# Mutational analysis of a minibinder against CheD

The target is a probable chemoreceptor glutamine deamidase, CheD, from Rhodobacterales; the sequence may be one domain of it.

Target sequence: MNSALTPVMRPGHTTPVIQGEHRVSADPDCVLSTLLGSCVTTCLHDPVAKIGGMNHFLVATGAAEESRNQRYGLYAMEVLINALLKLGGSKNRLQAKLFGGAMMSGKMARIGQANSEFALGFLRTEGINVISSSLGGSRARRVKFVPTTGQASLLFVEDMIETPKPLLPVDALRNDVTLF

The site included target strand residues L35, R142 and V170–L179, loop residues I18, Q19, M104 and D159–E162, and helical residues Y72, K107 and M108. All structures and binding outcomes here were computed, and none came from an assay.

Starting design: DDDDIRITNIYPYSDDDNTSYEIGLESDNFVIIIRYDLFYDDDGERILRITILILDEDVRLKARIRFDFRVREQ

Predicted complex (target, then binder):
Amino acid sequence: MNSALTPVMRPGHTTPVIQGEHRVSADPDCVLSTLLGSCVTTCLHDPVAKIGGMNHFLVATGAAEESRNQRYGLYAMEVLINALLKLGGSKNRLQAKLFGGAMMSGKMARIGQANSEFALGFLRTEGINVISSSLGGSRARRVKFVPTTGQASLLFVEDMIETPKPLLPVDALRNDVTLF
Amino acid sequence: DDDDIRITNIYPYSDDDNTSYEIGLESDNFVIIIRYDLFYDDDGERILRITILILDEDVRLKARIRFDFRVREQ
Repeated sequence: MNSALTPVMRPGHTTPVIQGEHRVSADPDCVLSTLLGSCVTTCLHDPVAKIGGMNHFLVATGAAEESRNQRYGLYAMEVLINALLKLGGSKNRLQAKLFGGAMMSGKMARIGQANSEFALGFLRTEGINVISSSLGGSRARRVKFVPTTGQASLLFVEDMIETPKPLLPVDALRNDVTLF
Repeated sequence: DDDDIRITNIYPYSDDDNTSYEIGLESDNFVIIIRYDLFYDDDGERILRITILILDEDVRLKARIRFDFRVREQ
């Protein structure tokens, strides 16, 4: 605490990718991270351009029918790919790693399954090679991804209750609502 | 539906800079996923983001409500 009188942004700082967002980077010190229950992350890497990115999305629909949620999932994937193209990547070089889609209890299990099936189907249709994956199961996952090398690390997280540190709000910054 | 609401999961995770929780709430008529994400933004500000995902009985996502707060730890 006392040694950090300036803002906390340090080289090598893990940058979170939050639900509904994506991040791409060419910075070799960048590490992206995300926590996944039934949601899915797509990690894309271009090994020639030495860039990569991560999204975090939920497509929670019943099987079979085209839905607004599936279109939102398509958008999340397309935005990630387009951001990599703008950064100098090439679609035919992208390699994918997929994580998440835990099949929790109750209705949550259907969410995990739907997200996993969507992500695999999308990448197959686009011809993007999935070089590794960890999907399904009953446990949450923490994923860290290095965009420039394509390296990913996985930690399984157990269902437990912890007391968060007390927080003092300074400002309300923004609120938004998205309808699907 | 209010008497049948149950917590289906709580997944806490912390590392040096980030803390996240995901809470699942379920009834016959809906699923609600609440995410609590504490992180530093690109400008170095400490942010708490609360995301509420509302799904119907067929687990179709209907709404996302997001609140961001700049915060300070006590």

In this 74-residue binder, strand 1 lay against target L35, M104 and D159–E162, strands 2–4 reached target I18, Q19, K107 and M108, and strand 5 paired with the target's C-terminal segment. Mutations always refer to the binder, and each variant was built on the best design so far.

## 1. T8F+Y21F+R35I+R60Q

Swapping in T8F+Y21F+R35I+R60Q was predicted to weaken binding. In strand 3, I35 packed against target Q19 but lost arginine's hydrogen bond to the target L35 backbone. New contacts, from F8 to target S105 and M108 and from loop residue Q60 to target T61, apparently did not compensate. The starting design was retained.

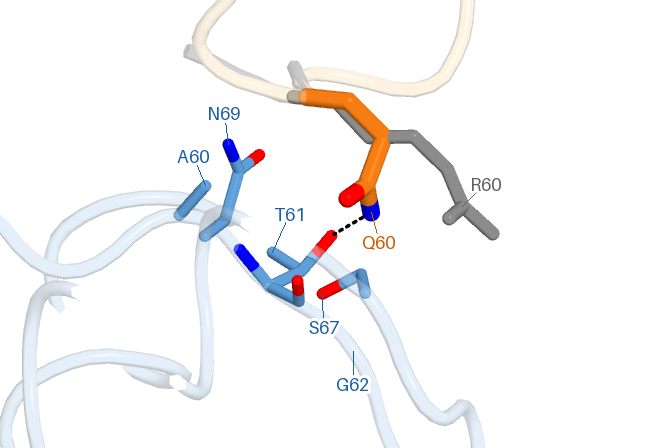
R60Q near target A60, T61 and N69, with the old side chain gray, the new one orange and target residues blue. In every panel, a dashed line is a polar contact in that particular model; some don't hold up in repeat predictions, and the text doesn't count them.

## 2. Y11F+R35F+F39Y

The Y11F+R35F+F39Y variant was predicted to bind more strongly, and was carried forward. In strand 1, F11 kept tyrosine's packing on target M104, A140 and D159 and added G37. F35 traded a backbone-directed hydrogen bond for packing on target Q19 and C39, while Y39 preserved its predecessor's contacts. Nonpolar rings may suit positions 11 and 35, although neither was tested alone.

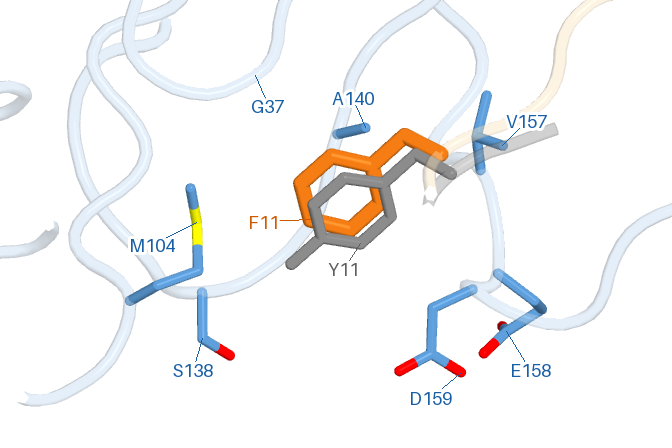
Y11F among target G37, M104, A140 and D159.

## 3. L38I+R64Q+R72Y

With L38I+R64Q+R72Y, the modelled binder held the target about as firmly. I38 lost leucine's packing on target L167. In strand 5, Q64 kept its backbone pairing but no longer lay against target F180. Binder Y72 gained packing on target P169 and D171, possibly offsetting these losses. The variant was not kept.

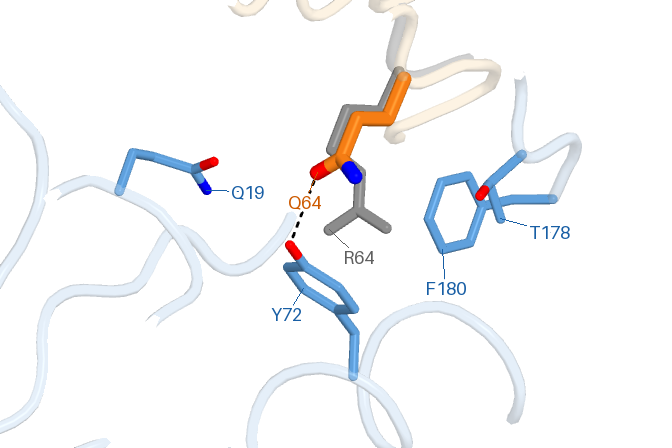
R64Q beside target Y72, T178 and F180.

## 4. Y13W

Against the best design so far, Y13W left predicted affinity about unchanged. The larger ring in strand 1 still covered target L35 and R142, and replaced tyrosine's hydrogen bond to target S33 with packing, apparently an even exchange. Tyrosine was retained.

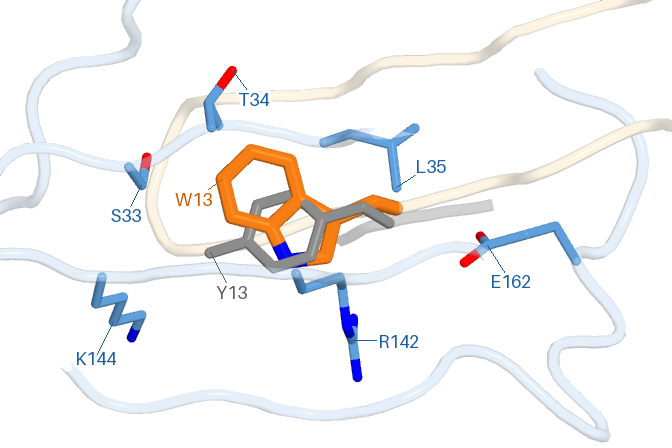
Y13W near target S33, L35 and R142.

## 5. S20D+E26F+Y36E+E73L

In simulations, S20D+E26F+Y36E+E73L was predicted to bind far less favorably and was discarded. The variant could not be placed reliably on the target, so explanations are tentative. S20D put a charge where strand 2 had touched hydrophobic target L35. E26F and E73L removed carboxylates that had bonded to the target K107 backbone and the K165 side chain, respectively.

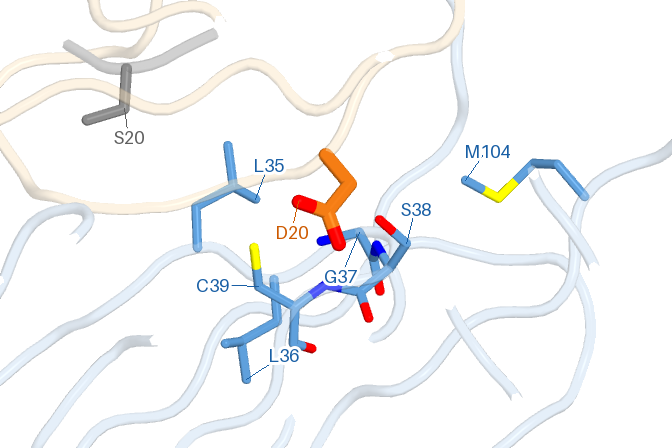
S20D near target L35, G37 and C39, with the variant laid onto the earlier design's pose.

## 6. D37P+E57L+Q74K

For D37P+E57L+Q74K, computed affinity was far lower, and the mutations were dropped. P37 still touched target I18, but proline lacks an amide hydrogen and may have distorted strand 3. L57 gained packing on target K107, while terminal K74 shifted to target P169, losing the backbone pairing with P166.

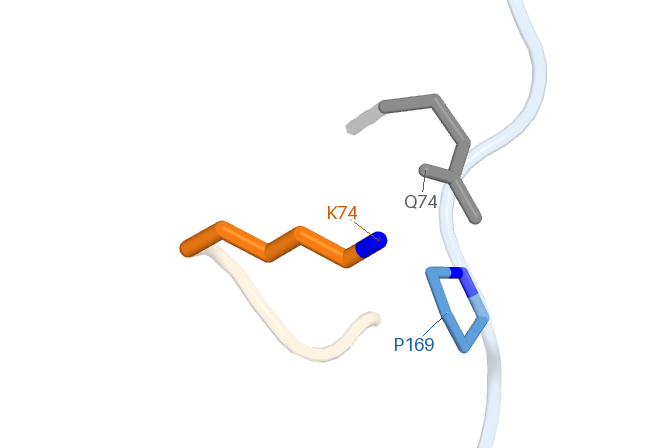
Q74K beside target P169, with the old binder laid onto the new pose.

## 7. P12F

Introducing P12F was predicted to give a stronger binder. Proline had rested against target M160 and I161; phenylalanine lay against E162, and neighboring binder Y13 gained a hydrogen bond to target R142. Both the new packing and a less constrained strand 1 backbone may have helped. This became the best design so far.

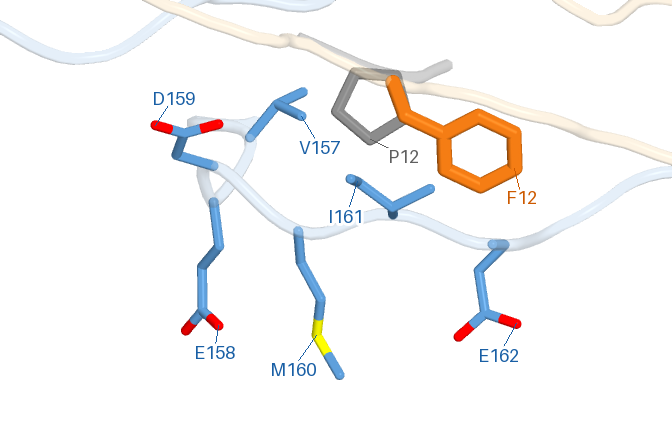
P12F alongside target M160, I161 and E162.

## 8. Y13W

The Y13W variant, now with F12 beside it, was expected to bind about as strongly. Tryptophan extended the packing on target L35, R142 and L155 to V157 but gave up the hydrogen bond to R142. Binder D15 formed a salt bridge with that arginine instead. The changes seemed to balance, and tyrosine stayed.

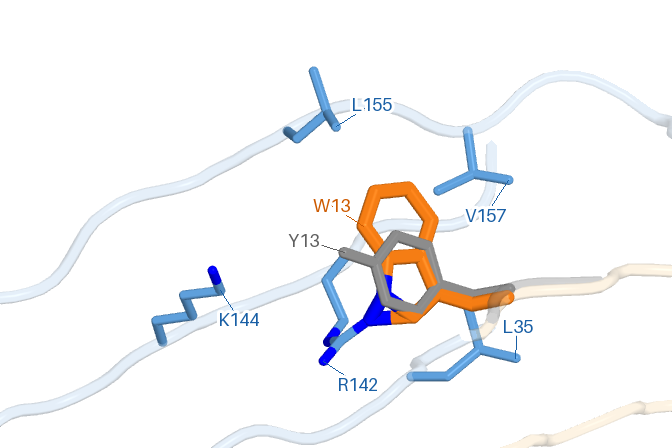
Y13W against target L35, R142, L155 and V157.

## 9. Y13F+S20I+E22M+D37E

With Y13F+S20I+E22M+D37E, the binder was expected to hold the target far less firmly. F13 lost the hydrogen bond to target R142 and contact with L155. In strand 2, M22 joined I20 against target L35, sacrificing glutamate's hydrogen bond to the target G37 backbone. These losses may have outweighed E37's new bond to the target Q19 backbone. The variant was set aside.

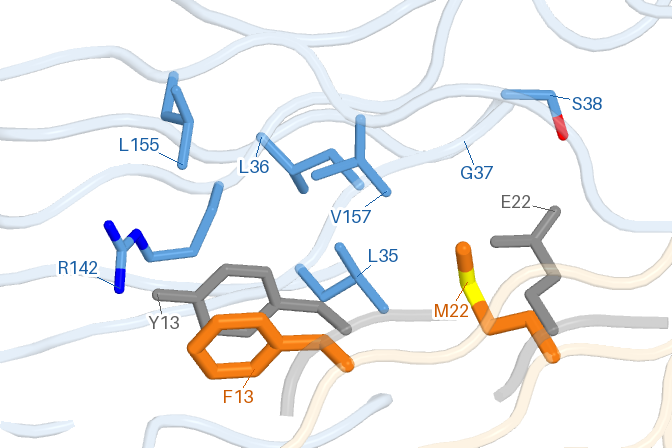
Y13F and E22M near target L35, G37, R142 and L155.

## 10. N9H

Relative to the best design so far, N9H kept computed affinity near baseline. Histidine in strand 1 retained contact with target M104 and also reached M108, but binder L38 lost its packing on target L167. Asparagine was kept.

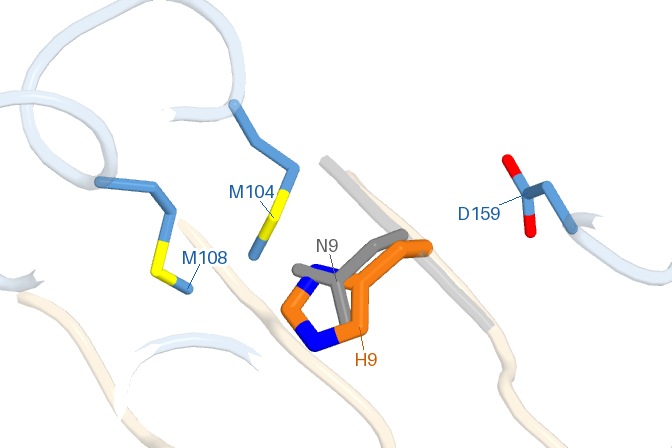
N9H near target M104, M108 and D159.

## 11. T8V+I10V+F12G+L53F

The T8V+I10V+F12G+L53F variant was computed to bind about as favorably as the best design so far, and was not adopted. V8 only grazed target M108, V10 remained marginal, and G12 lost the packing on target E162. In strand 4, F53 kept leucine's contacts with target Q19 and L58 and reached Y72, which may have compensated.

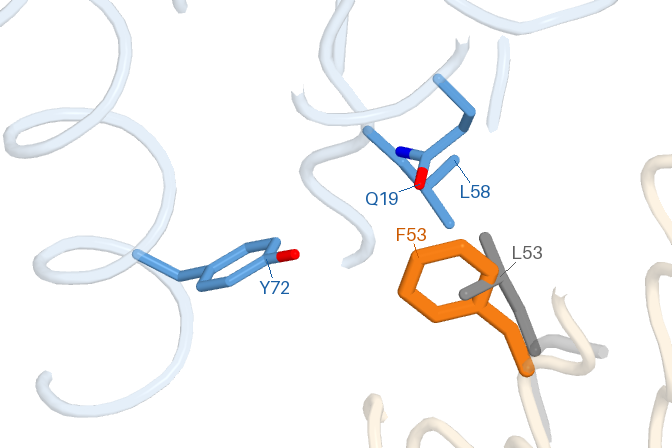
L53F among target Q19, L58 and Y72.

## 12. E26R+F67L+R72Q+E73Q

For E26R+F67L+R72Q+E73Q, predicted affinity was lower. R26 touched target M108 but lost the hydrogen bond to the K107 backbone and placed a positive charge near that lysine, a plausible penalty. L67 still met target N175, Q72 shifted its backbone pairing from target L168 to P169, and Q73 left target L167. None was retained.

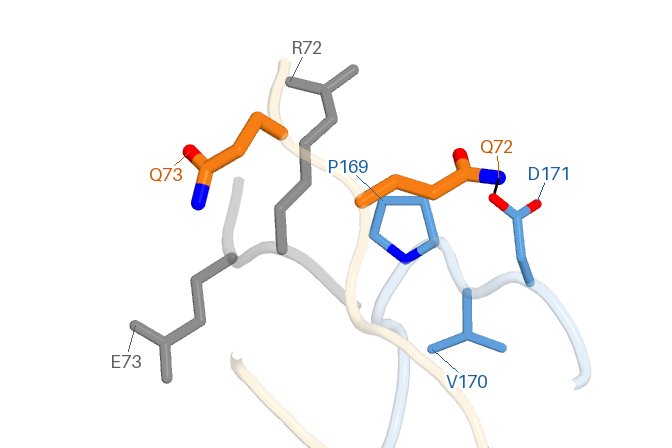
R72Q and E73Q near target P169, V170 and D171, with the old binder laid onto the new pose.

## 13. F11M+E26D+V71K+Q74R

Swapping in F11M+E26D+V71K+Q74R was predicted to weaken binding greatly, and the variant was dropped. M11 kept phenylalanine's partners, and D26 added a salt bridge to target K107. However, K71 moved from target L167 to L173, and R74 lost target P166 and L168. Positive charges may have dislodged the binder's tail from this nonpolar stretch.

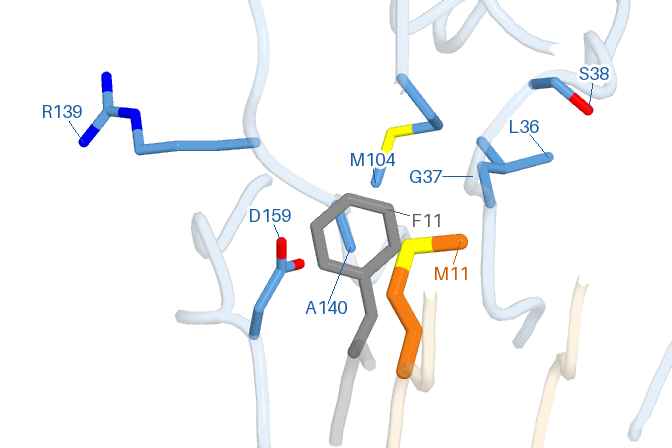
F11M among target G37, M104 and A140.

## 14. Y36F

The Y36F variant was predicted to bind less strongly, so tyrosine stayed. Y36 in strand 3 had only brushed target P164 and L167, and F36 made no lasting contact. Binder V71 also lost target L167. The hydroxyl may matter indirectly, but the local contacts did not explain the result.

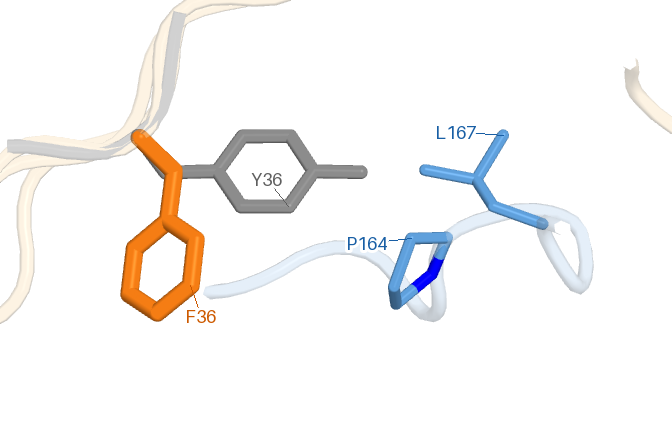
Y36F near target P164 and L167.

## 15. R64T+F69K+Q74V

With R64T+F69K+Q74V, the modelled binder held the target less firmly. All the mutated residues lost stable contact: position 64 with target T178 and F180, position 69 with A172, and position 74 with P166 and L168. This suggested that strand 5 and the tail had loosened. The variant was discarded.

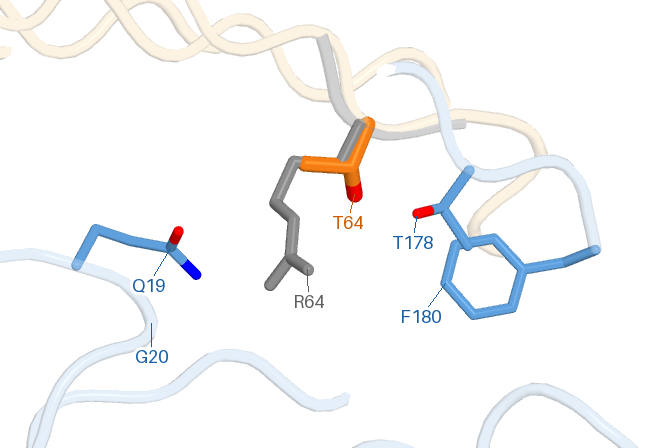
R64T near target Q19, T178 and F180.

## 16. T8V+Y13W+L53F+D68Q

With the best design so far as the baseline, T8V+Y13W+L53F+D68Q raised predicted affinity and was carried forward. V8 added packing on target M104, W13 on V157, and F53 on Y72. In strand 5, Q68 lost aspartate's salt bridge to target R174 but kept the backbone pairing with L173 and R174. The other mutations had appeared in neutral variants, so the gain could reflect D68Q or the combination.

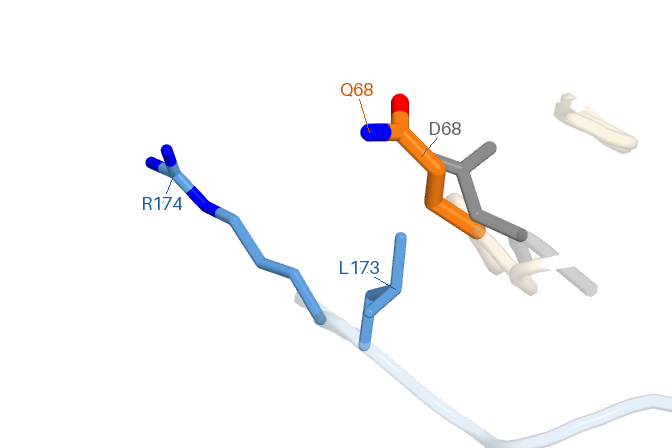
D68Q beside target L173 and R174.

## 17. N9P+F11H+F12H+Q68L

In simulations, N9P+F11H+F12H+Q68L was predicted to bind less favorably and was not kept. P9 largely withdrew from target M104. H11 hydrogen-bonded to target D159 but lost G37, and H12 lost target E162. Proline and the smaller, polar rings may have weakened strand 1 more than L68's new packing on target L173 and R174 could offset.

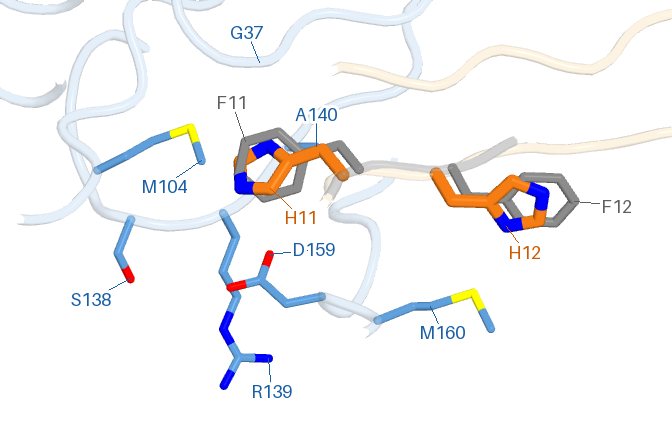
F11H and F12H near target G37, M104, A140 and D159.

## The final design and what the target favors

The best design overall was variant 16, carrying T8V+Y11F+P12F+Y13W+R35F+F39Y+L53F+D68Q. It was predicted to bind far better than the starting design, with a confidently modelled interface.

Final design: DDDDIRIVNIFFWSDDDNTSYEIGLESDNFVIIIFYDLYYDDDGERILRITIFILDEDVRLKARIRFQFRVREQ

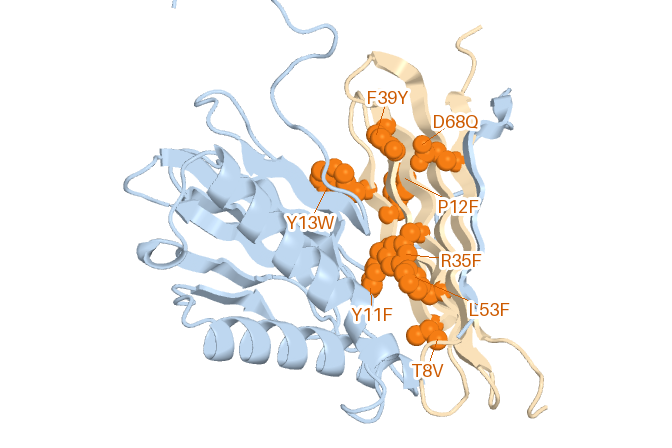
The whole final complex, with the target pale blue, the binder pale orange and side chains that differ from the start as orange spheres.

The predictions favored aromatic packing along binder strand 1: F11 against target G37, M104 and A140, F12 against E162, and tyrosine or tryptophan at 13 over L35, R142 and L155. P12F was the only improvement isolated to a single mutation. Binder F35 against target Q19 and C39, and F53 against Q19, L58 and Y72, were supported only in combinations.

The favored designs also kept binder E22 and E26 bonded to the target backbone at G37 and K107, and retained Y36. Binder strand 5 stayed paired with target D171–F180, with R64 and F69 contributing side-chain contacts; position 68 needed no salt bridge.

Removing the Y36 hydroxyl was predicted to be unfavorable on its own. Evidence from combined mutations also argued against prolines within strands, loss of the acidic groups at 22 and 26, a charge at 20, histidines at 11 and 12, and positive residues at 69, 71 and 74.